# Minibinder swaps against a YceI-like protein from Cytophagales

Target, a lipid/polyisoprenoid-binding YceI-like domain-containing protein: MKKFSLIILAVLFAFSAVQAQKKKAKNGKSTLFSHTAAEDIKAESNSVTSLLNTATGDLIFVVPVQTYKFKKSLMQKHFNQSRFMDSKNHPKIKFKGKITNLSAVNFSKDGKYNVNVSGNITIRGTTKPQNTTATLTVKGGTVKGYSSFTVKNIGQFGVGKPKNRKKKGNVADNIDCKVWVTYK

Starting binder, 64 residues: QSKYDFDAILSSEDDEAGREERLDRLWNLALNMMDSDGDSDSEEEERVLRYTIKVLDEDDEEEQ

Modelled complex:
């Protein structure tokens, strides 16, 4: 009797722990920065969605391109135009990846953990490898993620083809990105 | 027309095992949609994310 009860209880705990491993982040923040000789270019979205499996380290991010806001409406219009992000045809930036040093993170213990994330980013319909480091802050069962990274050579995604051979089309080759998410 | 059969995805029993089966299906769909762009119905992909989050929120008794 007691052995069977302990076995059933252990199975139930294991099952519950597996399902509690799937976490979501809603309304995460993402910023984009592009430095040029003339001015800083920056945009912000507050519509980042992320899913994280804390047992496997699998994660995704999705950002609707049209949720990136610029201070100047002309810059926002250009960002969404077909020669740049083409957001009508490519409405989302997507990332699928994995935390590669998951054993360094104890999601049951408050603390700050440095993690490596390896995966693929899809921008304007083109998928390329993207690796980054991130900080996971565990506090009171909440997991907050932060990453700062650069997407290099954005032309590889078809973004920002200038009409005048680069002279006036000073398109940033790189975009500096920051992402803040809270998983619950 | 729909790429995803949401009636089948959401048709499981209304108990804990059925909820977990729905979550597993939605979770795997969410992962799989990251492998495609441009050819997929963006509204259906948003629905996959929304339903996945909704099932996860149903476990969260801390709704305020």

The site is largely a lysine-rich strand surface. On the target, L51, I60 and V62 form a hydrophobic patch, with K22, K24 and K26 on one side and K92, K94 and K96 on the other. The binder meets it with helices 2 and 3, which are joined by a loop.

All structures and changes in binding here come from computation, and none has been measured. Each mutant is built from and compared with the parent, the best design up to that point.

## M34L + T52V

This mutant is expected to be a much weaker binder, and no reliable complex emerges. In helix 2, binder M34 lies against target I60, V62, K94 and K96, where shorter, branched leucine may fit poorly. Binder T52, in helix 3, only grazes target L51.

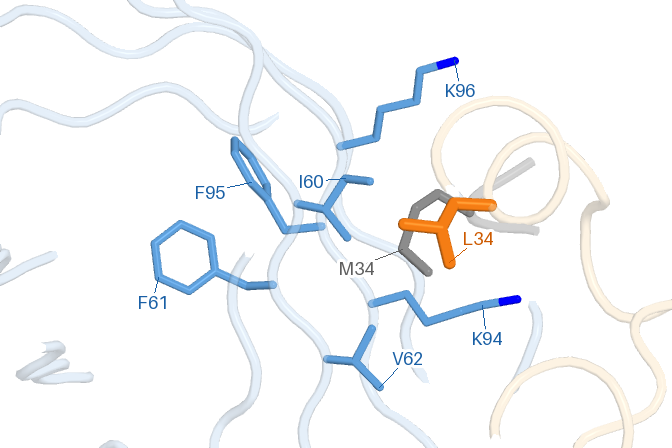
M34L beside target I60, V62, K94 and K96, with the old side chain gray, the new one orange and target residues blue. Throughout, dashed lines are the polar contacts of just the one model drawn; only those that persist from model to model count as bonds in the text.

## G38F + L49V

The pair is expected to hurt badly, leaving the binder's placement uncertain. Binder L49, in helix 3, covers target T49 and V62, which valine may be too short to reach. Binder G38 has no consistent partner, though phenylalanine could restrict its loop.

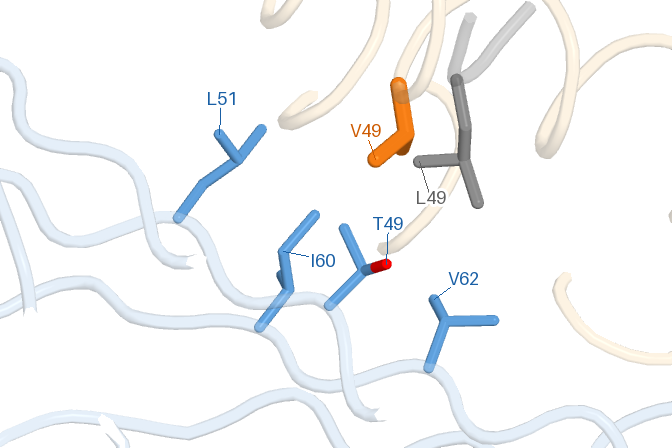
L49V with target T49, L51, I60 and V62.

## A30G + L49M

A much weaker binder is expected, with no dependable pose. Binder A30, in helix 2, sits at the edge of target L51 and I60, and glycine tends to destabilize helices. Methionine keeps binder position 49 hydrophobic but changes its shape.

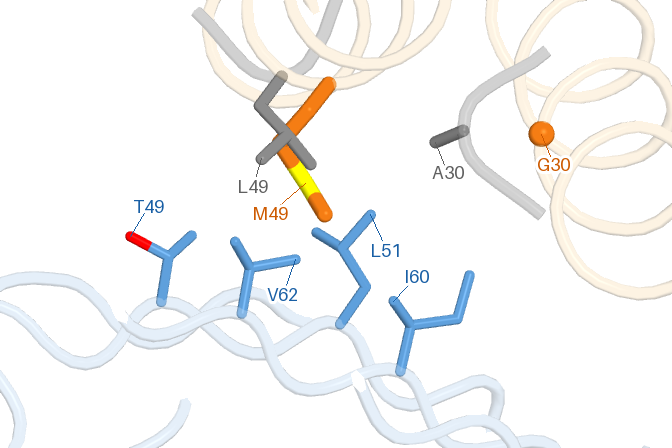
L49M and A30G near target T49, L51, I60 and V62.

## E20I + M33A + S36R + T52S

These swaps are expected to hurt severely, and the complex becomes uncertain. In helix 2 of the parent, E20 rests on target F15 and the M33 backbone hydrogen-bonds to target K94. The binder loop's S36 skims that lysine, so arginine might bring charge repulsion.

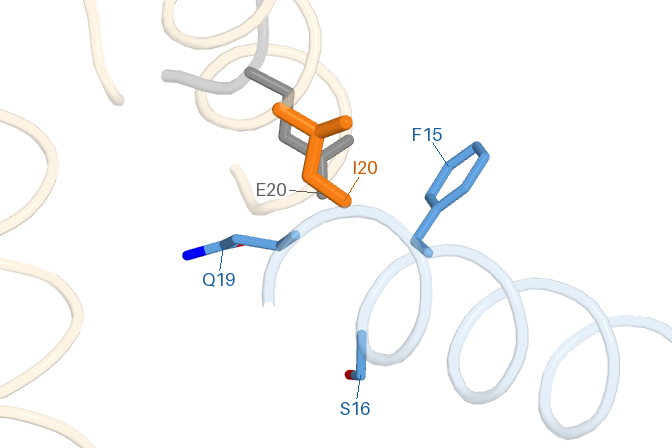
E20I with target F15, S16 and Q19.

## M33I + D37E + S42A + D60R

The mutant is expected to be a far weaker binder and has no trustworthy pose. Binder helix 3 gives up the S42 hydroxyl, which bonds to target K92, and reverses the charge of D60, which pairs with target K24. Either could matter, as could the swaps in helix 2 and the loop.

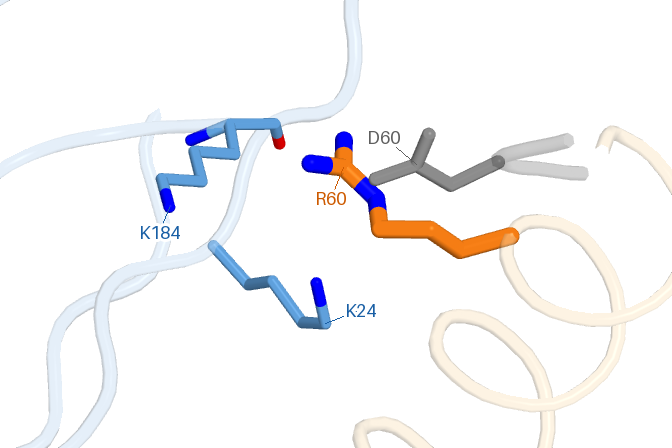
D60R with target K24 and K184.

## A30E + L49M

This combination is expected to hurt greatly, again without a credible complex. Glutamate at binder position 30 would put a charge beside hydrophobic target L51 and I60. L49M has now fared poorly twice, but never apart from a swap at A30.

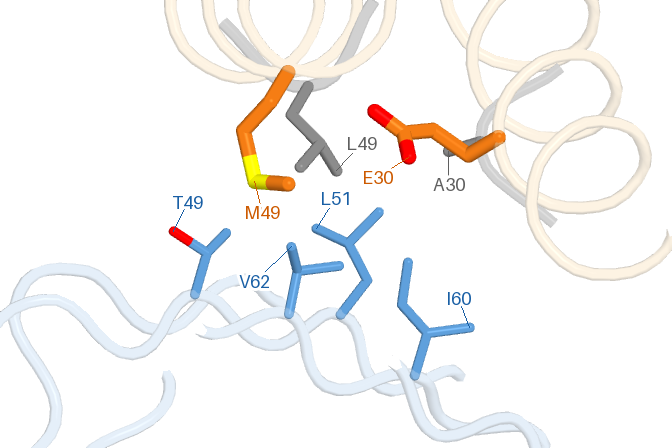
L49M and A30E laid onto the parent's pose, with target T49, L51, I60 and V62.

## D24K + M33V + S42A + D60N

A weaker binder is expected. The binder loses its salt bridges from D24 to target K22 and from D60 to target K24, along with the hydrogen bonds at positions 33 and 42. New contact between binder L31 and target I60 apparently cannot make up for this.

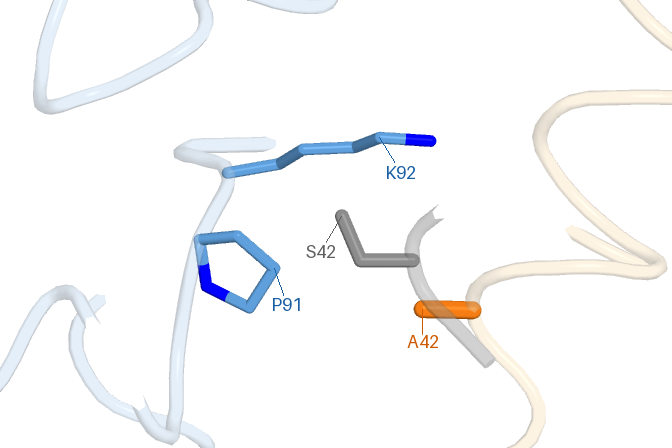
S42A with target P91 and K92.

## E20R + S36N

The pair is expected to help, and this mutant becomes the parent. Binder R20 loses steady contact with target F15, while N36, like serine, only brushes target K94. Binder T52 now settles against target L51, but the swapped residues' own contacts do not explain the gain.

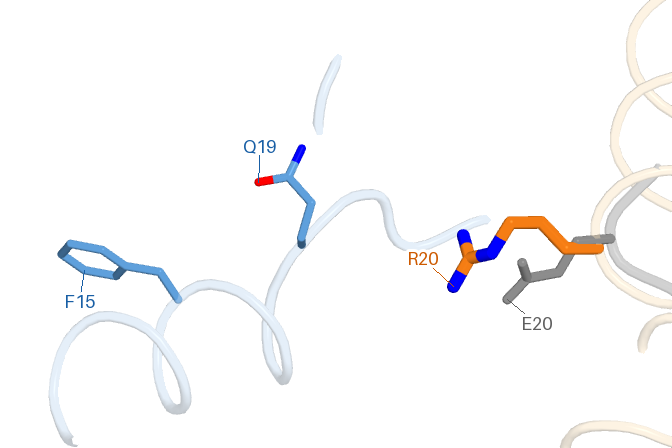
E20R with target F15 and Q19.

## M33H + E45Y

This mutant is expected to be a much weaker binder. Tyrosine removes the salt bridge from binder E45, in helix 3, to target K94 and hardly reaches target I60, while binder H33 has no lasting contact. Hydrogen bonds from binder D39 to target H90 and binder S42 to target K92 also vanish, suggesting that this end of the interface loosens.

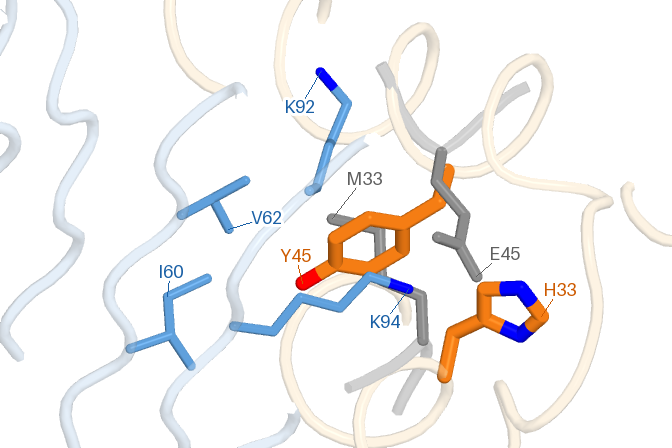
E45Y and M33H with target I60, V62, K92 and K94.

## M34Y + G38W + D57E + D60E

Together these are expected to hurt. Binder Y34 keeps methionine's partners and E60 still pairs with target K24, but W38 finds no regular partner. In helix 3, binder E57 keeps only the salt bridge to target K26, and S42 loses a hydrogen bond to target K92. Those polar losses may outweigh new packing between binder L49 and target L51.

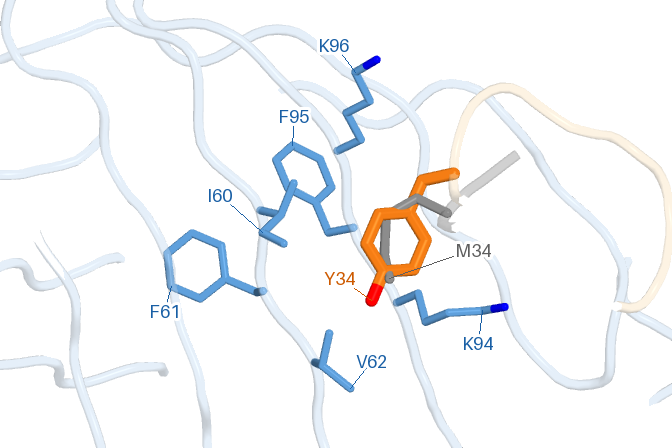
M34Y among target I60, F61, V62, K94, F95 and K96.

## L31Q + D41S + E45Q + E46D

A stronger binder is expected, and all these swaps carry forward. In helix 3, binder D46 forms a salt bridge with target K92, which the longer glutamate scarcely met. Binder Q45 holds target K94 by a hydrogen bond in place of a salt bridge, Q31 keeps the backbone bond to target K96, and S41 stays out of contact. Binder L49 gains packing with target T49, while D39 releases target H90. The new salt bridge is a plausible contributor, though it is not tested alone.

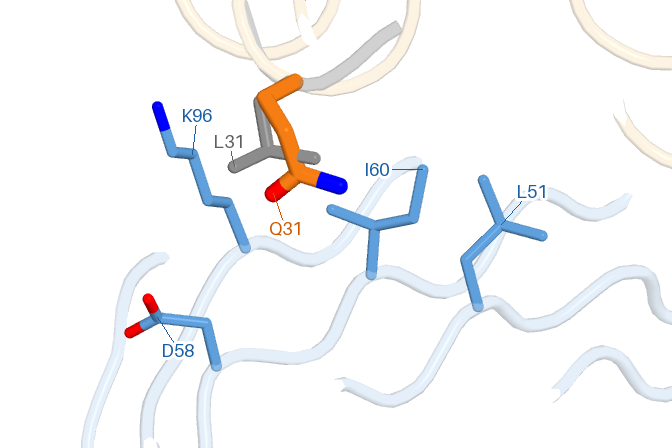
L31Q with target L51, D58, I60 and K96.

## D24F + A30M + M33F + L56M

This set is expected to hurt heavily, and no convincing pose results. Phenylalanine cannot replace binder D24's salt bridge to target K22, and methionine may crowd the space around binder position 30. Binder L56, in helix 3, normally lies along target K22 and K24.

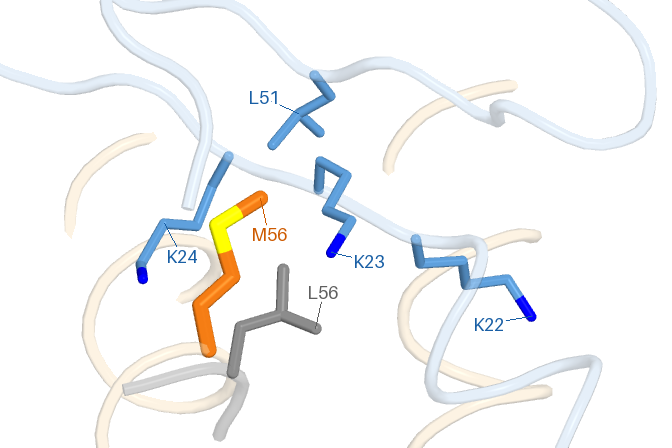
L56M laid onto the parent's pose, with target K22, K23, K24 and L51.

## N36G + D59V

The mutant is expected to be a stronger binder and takes over as the parent. Binder N36 has no stable contact, whereas G36 makes backbone hydrogen bonds to target K94 and T127, perhaps because glycine lets the loop bend closer. In helix 3, binder V59 trades a hydrogen bond to target Q19 for packing against it. The gain comes despite binder D57 losing its salt bridge to target K26.

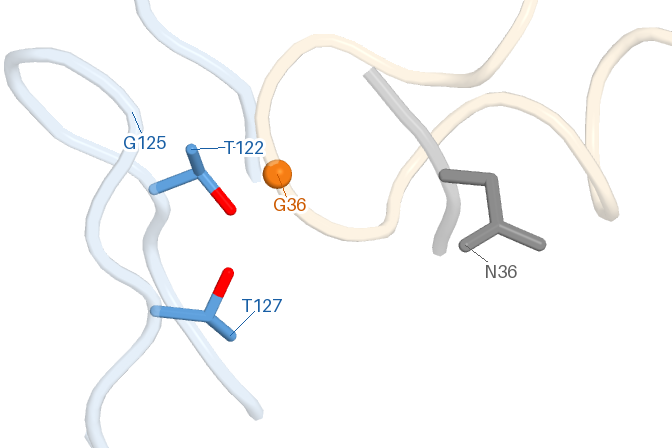
N36G with target T122, G125 and T127, the old binder laid onto the new pose.

## E16S + D35N + L56M + D57S

A far weaker binder is expected. Binder M56 adds contact with target K23, but S57 gives up the salt bridge to target K24. Binder positions 16 and 35 make little contact before or after. Removing acids opposite so many lysines may cost electrostatic attraction.

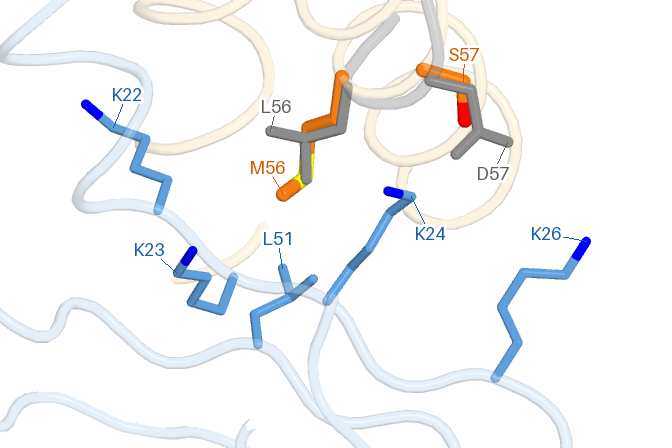
L56M and D57S with target K22, K23, K24, K26 and L51.

## E16L + M33L

These two swaps are expected to hurt considerably. Binder L16, in helix 2, loses a marginal contact with target F15, and L33 keeps the backbone bond to target K94. The losses lie elsewhere: binder Q45, L49 and D60 let go of target K94, T49 and K24, respectively. An indirect effect on how the helices sit is possible.

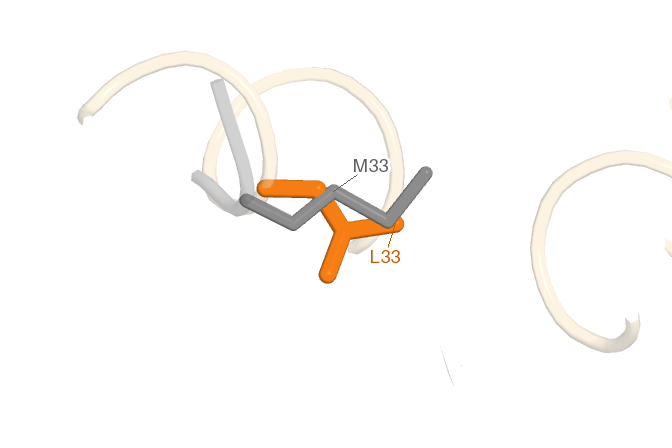
M33L, with no target residue close enough to be drawn.

## A17F + R20A + G36L + D37E

The result is expected to be a much weaker binder. In the binder loop, L36 loses the bond to target T127, and E37 loses aspartate's bonds to target H90 and K94. Binder F17 finds no partner, and A20 still meets target F15. Other contacts come and go, but the disturbed loop is a reasonable suspect.

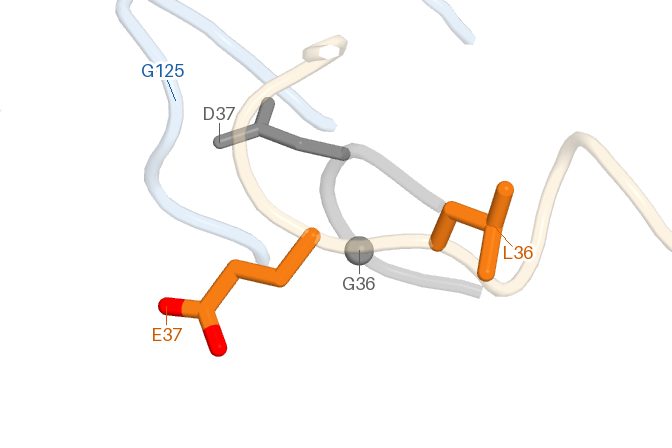
D37E and G36L near target G125, the old binder laid onto the new pose.

## D37L + S42K + L49H + T52V

Predicted binding is about unchanged, so the parent stays. The pose shifts: binder L37 reaches target V62, H49 hydrogen-bonds to target T49, and K42 leaves target K92 to lie against K88 and P91. Binder V52 slips off target L51, and helix 2 exchanges several contacts. Gains and losses seem to cancel.

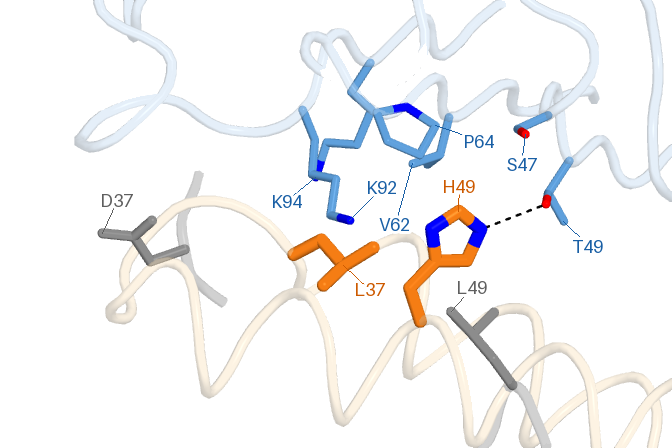
L49H and D37L with target S47, T49, V62, P64, K92 and K94, the old binder laid onto the new pose.

## Final design

The best design overall is the N36G + D59V mutant: QSKYDFDAILSSEDDEAGRRERLDRLWNLAQNMMDGDGDSSSEEQDRVLRYTIKVLDEVDEEEQ

Relative to the start it carries E20R + L31Q + S36G + D41S + E45Q + E46D + D59V. It is expected to be a much stronger binder, and its interface is predicted with confidence.

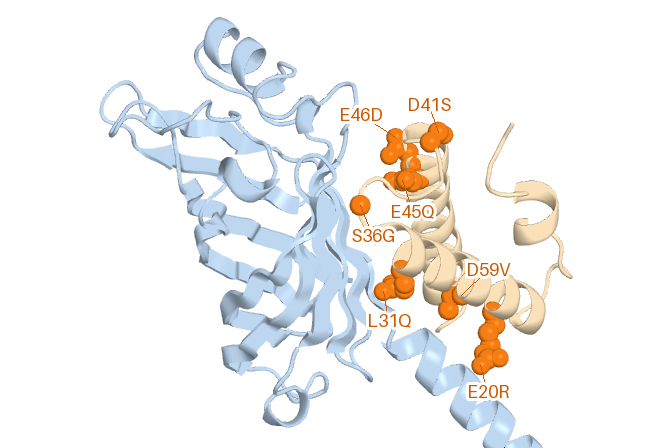
The final complex, with the target pale blue, the binder pale orange and side chains that differ from the start as orange spheres.

## What this target wants

The predictions favor a hydrophobic center with polar edges. Binder W27, never swapped, covers target K22 and L51 to N53, while binder M34, L49 and T52 cover target T49, L51, I60 and V62. Binder I53 and L56 lie along the lysines around target K24.

At the edges, the predictions favor aspartates at binder positions 24, 46, 57 and 60, facing target K22, K92 and K24. Binder S42 and Q45 supply hydrogen bonds to target K92 and K94, and G36 and D37 let the loop bond to target H90, K94 and T127. Not every acid is needed, since the improved mutants shed those at binder positions 20, 41, 45 and 59.

The predictions argue against removing the acids that pair with target K22 and K24, placing arginine or leucine at binder position 36, and replacing binder A30, M33, M34 or L56. Valine and methionine at binder position 49 also fare poorly, though histidine is tolerated in a shifted pose. Every mutant combines swaps, so these preferences are inferences rather than isolated effects.